Side-chain swaps in a nanobody against 8-oxo-dGTP diphosphatase

The target is 8-oxo-dGTP diphosphatase, an enzyme that breaks down an oxidized nucleotide before it can enter DNA.

Target sequence: MKKINVVAAIIQCGEEILCVRRGPSKFNYISERYEFPGGKIEVDETKDNAIIREIKEELHLDIHGPTYFNTVDHQYPDFQITMHSFICLIDHKNITLTEHIDQQWLKIDELNNLDWAAADIPIVQKLQAEYIKG

Starting nanobody: DVQLVESGGGLVQPGGSLRLSCAASGFTFSDYIMGWFRQAPGKEREFIGAINPKGGSTFYAVSEKGRFTISRDNSKNTLYLQMNSLRPEDTAVYYCAAIGRMVLNLAAAIYWGQGTLVTVSS

The target's site combines strands and adjoining loops, at Q12 to E15, H64 to F69 and I87 to D91, with a helical surface made of I108, K126, L127, E130 and Y131, and the terminal G134. The nanobody meets it with its CDR2 and CDR3 loops. Numbering is sequential along each chain and follows no antibody scheme. All structures and binding changes here are computed, not measured. Each variant is made from the best design so far, called the parent sequence, and compared with it.

F59Y alters a CDR2 ring that rests against target C13, G14 and D91. In silico, the swap should raise affinity, and it enters the parent sequence. Y59 keeps those neighbors and adds target L89, while binder I110 settles against target G134. The added hydroxyl may suit this partly polar edge, though no new hydrogen bond appears.

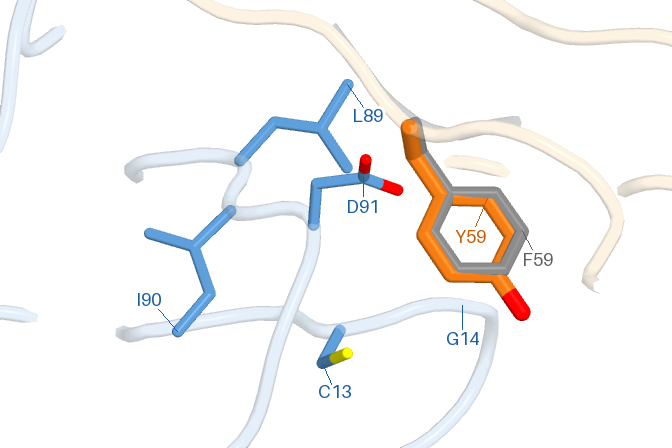
F59Y beside target C13, G14, L89, I90 and D91, with the old side chain gray, the new one orange and target residues blue. These views use one predicted model apiece and draw its polar contacts as dashes; some don't hold up in repeat predictions, and the text doesn't count them.

T58D replaces a CDR2 threonine that only grazes target L89, I90 and D91. This variant is predicted to bind far less strongly than the parent sequence and is dropped. It has no reliable placement on the target, but repulsion between the new carboxylate and target D91 is a plausible cause.

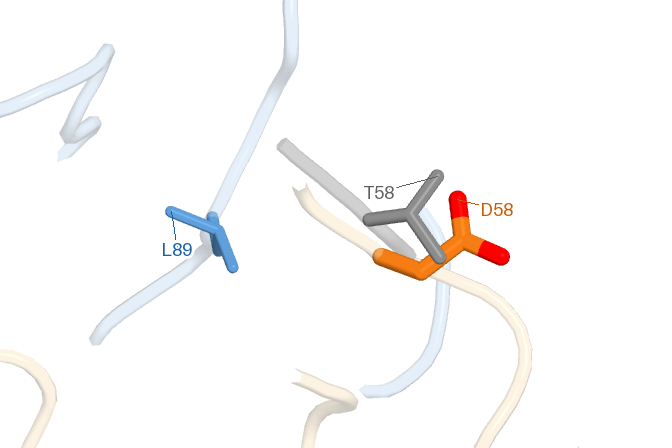
T58D beside target L89.

V103E changes a CDR3 valine lying loosely among target Q12, F69, I87, I108, L127, E130 and Y131. As a result, much predicted affinity is lost, and valine stays. No convincing complex emerges. A charge probably fares badly among so many hydrophobic groups, especially with the target's acidic E130 nearby.

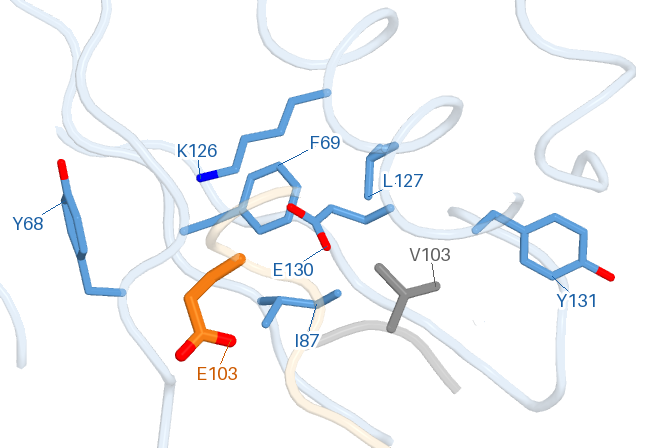
V103E overlaid on the parent's pose, near target F69, I87, L127, E130 and Y131.

K54H replaces a CDR2 lysine that forms a salt bridge with target D48, leans on G65 and hydrogen-bonds to the P66 backbone. According to the prediction, the variant binds about as well as the parent sequence, which keeps lysine. H54 still leans on target G65 and hydrogen-bonds to its backbone and to T67, perhaps making up for the lost interactions.

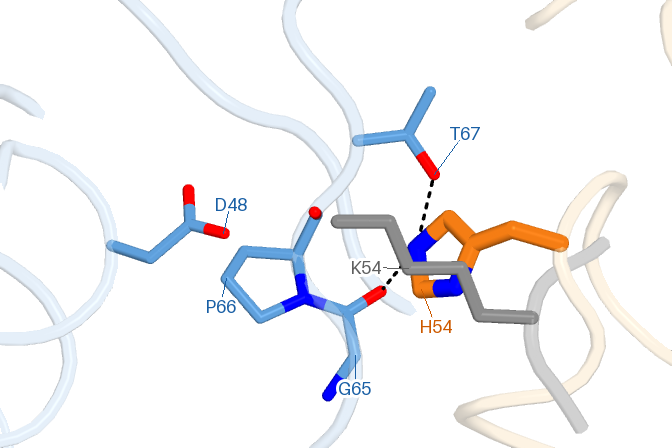
K54H beside target D48, G65, P66 and T67.

N105I changes a CDR3 asparagine that lies against target Y131 and hydrogen-bonds to its backbone. In the model, this looks like a long step backward, and it is discarded. The binding geometry becomes uncertain. Isoleucine's side chain cannot form hydrogen bonds, so it probably leaves that piece of target backbone without a partner.

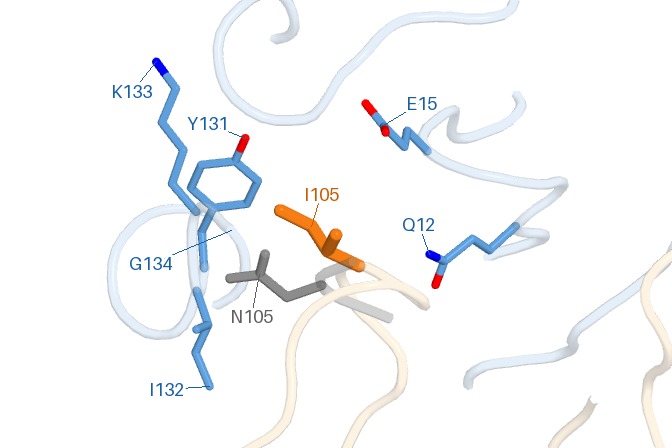
N105I near target Q12, E15 and Y131 to G134.

T58R+A107S alters two lightly engaged binder residues, T58 near target L89, I90 and D91, and A107, in CDR3, near target E15. In silico, the pair should raise affinity, and both swaps join the parent sequence. The new residues brush the same neighbors just as lightly, so contacts do not explain the gain. Longer-range attraction between R58 and target D91 is possible, but neither swap can be credited alone.

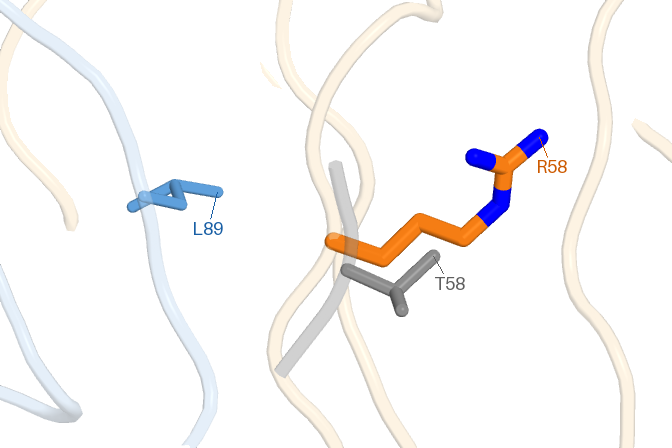
T58R beside target L89.

L104K replaces a CDR3 leucine that nestles against target G14 and L89 while its backbone hydrogen-bonds to target Q12. The variant is expected to bind far less strongly than the parent sequence, so leucine stays. The nanobody shifts, and K104 instead touches target Y131 and G134 and hydrogen-bonds to the E130 and G134 backbones. Binder N52 trades its bond to target G65 for bonding and packing at L89, and binder K54 picks up contact with target G65. Binder S57 and N105 lose their packing against target L89 and Y131, respectively. Lysine's charge seems unsuited to the leucine's nonpolar seat, with effects that spread across both loops.

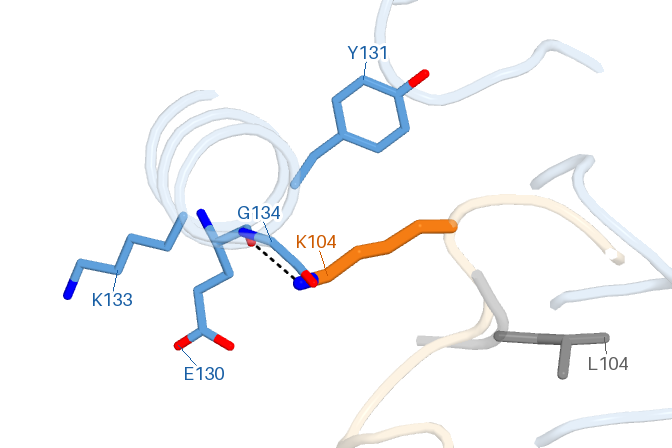
L104K near target E130, Y131, K133 and G134, with the parent overlaid on the variant's pose.

R58E+G100P changes the arginine skimming target L89, I90 and D91, along with a CDR3 glycine just within reach of target G134. With these swaps, a great deal of computed affinity is lost, and neither is kept. The model finds no dependable arrangement. Glutamate may repel target D91, as suspected for aspartate, but proline could also distort CDR3, and the two effects cannot be separated.

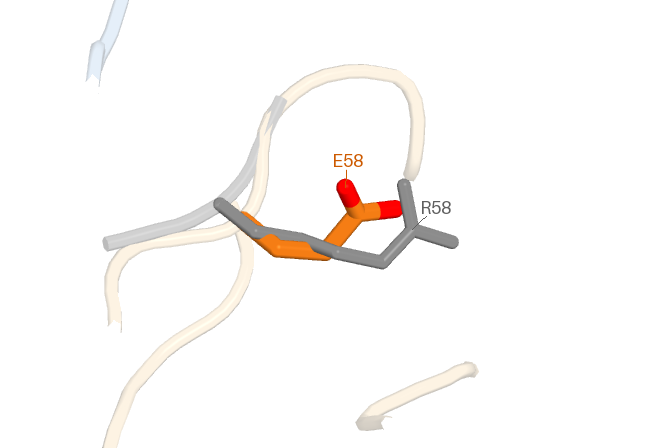
R58E overlaid on the parent's pose, with no target residue close enough to draw.

V103L enlarges the CDR3 valine, which now rests against target E130. According to the prediction, this variant binds worse than the parent sequence and is set aside. L103 actually reaches more of the target, touching I87, I108, L127, E130 and Y131. More contact need not mean a better fit, and the extra bulk may strain the loop.

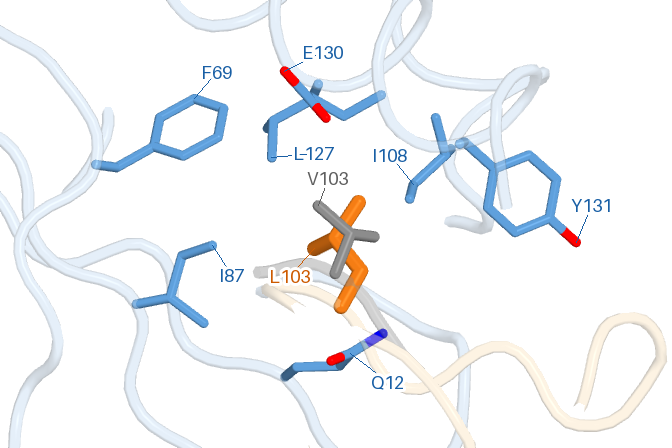
V103L among target I87, I108, L127, E130 and Y131.

Y59F removes the hydroxyl from the binder ring lying on target C13, G14 and D91. As modelled, this looks like a step backward, so tyrosine remains. F59 keeps these contacts and adds target I90, but binder K54 loses its salt bridge to target D48. Tyrosine is thus preferred in two sequence backgrounds, although the local contacts do not reveal why.

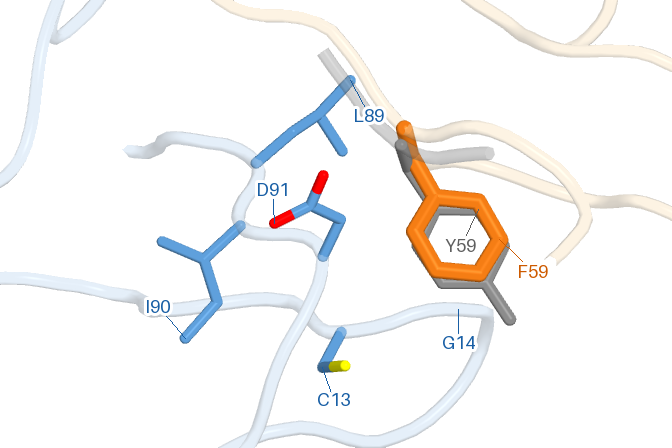
Y59F beside target C13, G14, L89, I90 and D91.

L104I+L106I reshapes two CDR3 leucines. L104 sits on target G14 and L89, L106 sits on target E15, and their backbones hydrogen-bond to target Q12 and E15, respectively. In silico, the pair should lower affinity, and it is not kept. Both backbone bonds survive and I106 still touches target E15, but I104 packs against target Q12 and L89, leaving G14. Binder V103 gains contact with target I108, while binder K54 loses its salt bridge. Branching closer to the backbone may fit less well, though either swap could be responsible.

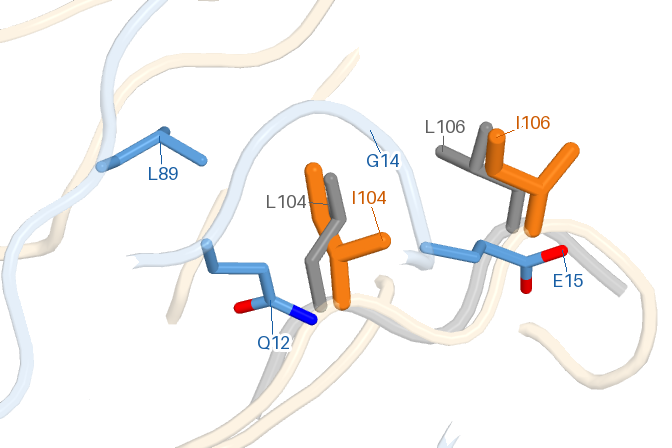
L104I+L106I beside target Q12, G14, E15 and L89.

L104S puts a small polar residue in place of the leucine covering target G14 and L89. Modelled binding is far weaker than for the parent sequence, which stays unchanged. No trustworthy pose is found. Serine could in principle keep the backbone bond to target Q12, so the missing hydrophobic bulk is the likelier problem.

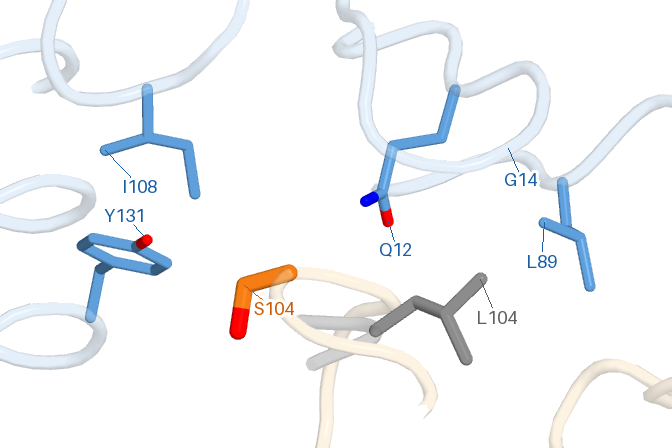
L104S near target Q12, G14, L89, I108 and Y131.

I51Y replaces a CDR2 isoleucine that has only glancing contact with target L89. As a result, predicted affinity falls steeply, and the swap is dropped. The complex is too uncertain to inspect. This position usually faces into a nanobody's own fold, so a large ring might displace CDR2.

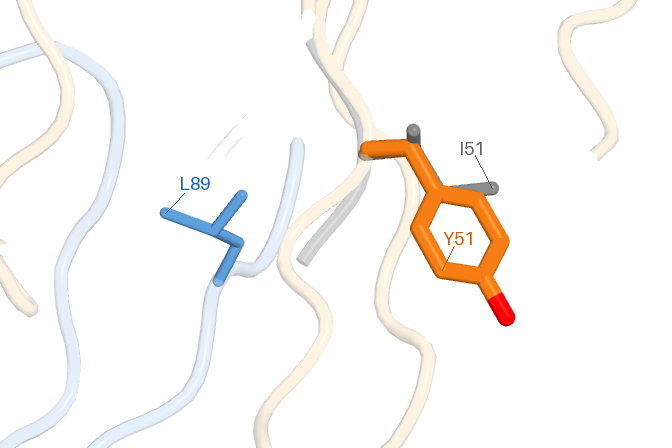
I51Y overlaid on the parent's pose, near target L89.

N105D+S107T changes the asparagine that touches and hydrogen-bonds to target Y131, together with the serine skirting target E15. According to the prediction, the variant binds far worse than the parent sequence, and both swaps are discarded. It cannot be placed reliably. Aspartate lacks asparagine's side-chain hydrogen-bond donor and brings charge toward an acidic region, which would fit the N105I result, but threonine may contribute too.

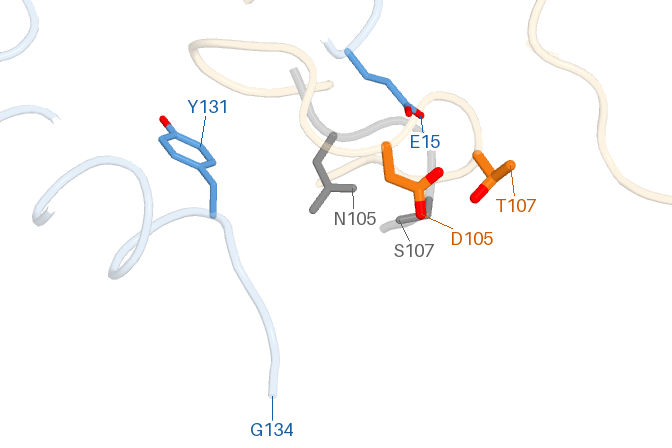
N105D+S107T beside target E15, Y131 and G134.

V103F substitutes an aromatic ring for the valine against target E130. The modelled variant looks like a setback, and valine is retained. Like leucine, F103 spreads over target I87, I108, L127, E130 and Y131, and binder A108 now meets target G134. This patch appears to tolerate large hydrophobic groups better than glutamate, while still favoring compact valine.

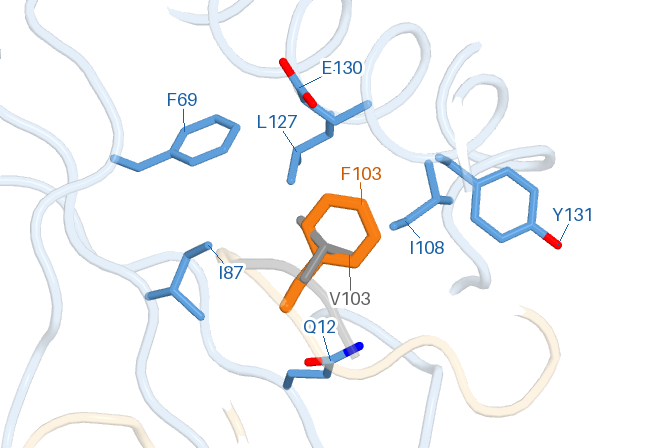
V103F among target I87, I108, L127, E130 and Y131.

K54N shortens the binder side chain that pairs with target D48 and hydrogen-bonds to the P66 backbone. In silico, it should raise affinity, and it passes into the parent sequence. N54 gives up both interactions to lie against target G65 and bond to its backbone, while binder N52 gains packing against target L89. Histidine reaches the same glycine without a gain, so asparagine's smaller size may be what lets CDR2 settle.

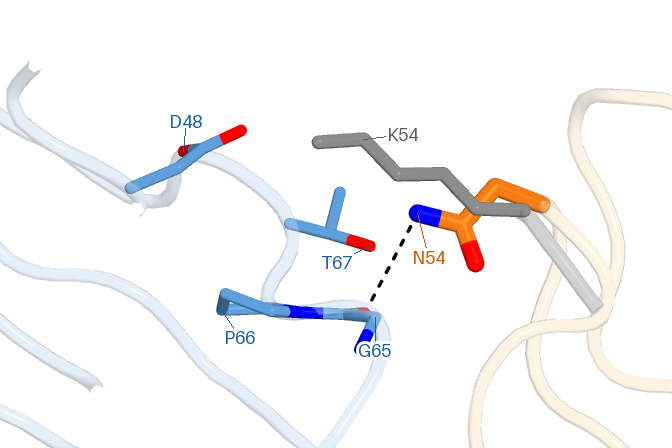
K54N beside target D48, G65, P66 and T67.

P53Q replaces a CDR2 proline that makes no consistent contact with the target. The variant is predicted to bind more strongly than the parent sequence and is adopted. Q53 rests against target T67, and binder M102 regains a contact with target K126 that the starting design has. The added contact probably helps, and removing proline may also relax the loop.

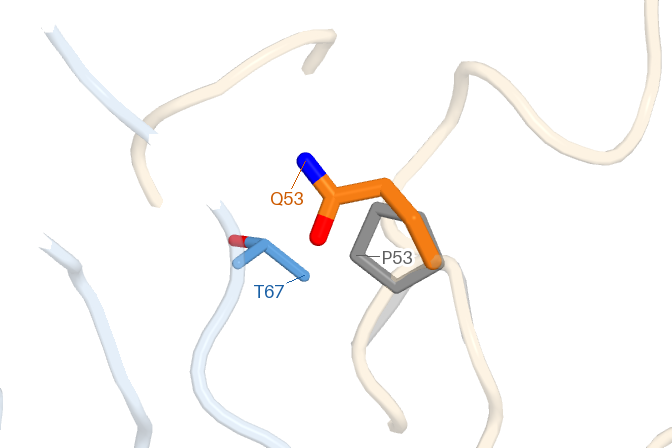
P53Q beside target T67.

The best design overall carries P53Q+K54N+T58R+F59Y+A107S. It is predicted to bind far better than the starting nanobody, and its interface is modelled with confidence.

Final sequence: DVQLVESGGGLVQPGGSLRLSCAASGFTFSDYIMGWFRQAPGKEREFIGAINQNGGSRYYAVSEKGRFTISRDNSKNTLYLQMNSLRPEDTAVYYCAAIGRMVLNLSAAIYWGQGTLVTVSS

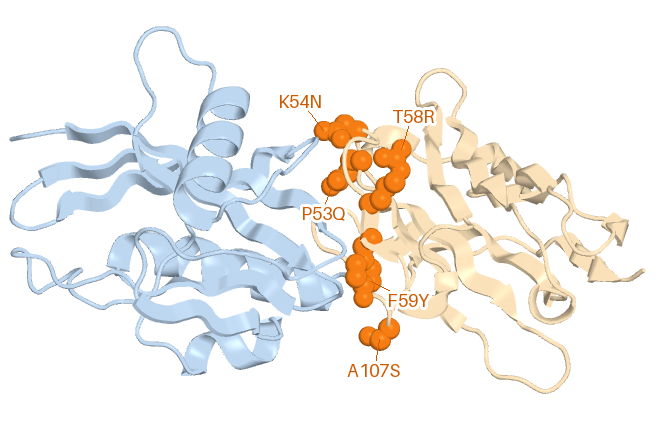
The whole final complex, with the target pale blue, the binder pale orange and side chains that differ from the start as orange spheres.

The predictions favor a binder that combines hydrogen bonds to the target's backbone with well-sized hydrophobic groups. In CDR3, they favor leucine at 104 over target G14 and L89, asparagine at 105 bonding to the backbones of target Y131 and G134, and compact valine at 103. Around these, binder M102 covers target F69, K126 and E130, binder L106 holds target E15, and binder I110 meets target G134.

In CDR2, binder N52 and N54 bond to the backbone of target G65, and binder S57 to that of target L89. Glutamine is preferred at 53 and tyrosine at 59, and the salt bridge to target D48 appears dispensable. Binder R58 and S107 are supported only as a pair.

On the binder, the predictions argue against acidic residues at 58 or 103, larger side chains at 103, lysine or serine at 104, loss of the amide at 105, and a bulky ring at 51. Proline at 100, threonine at 107 and isoleucine at 104 or 106 also call for caution, though each appears only alongside another swap.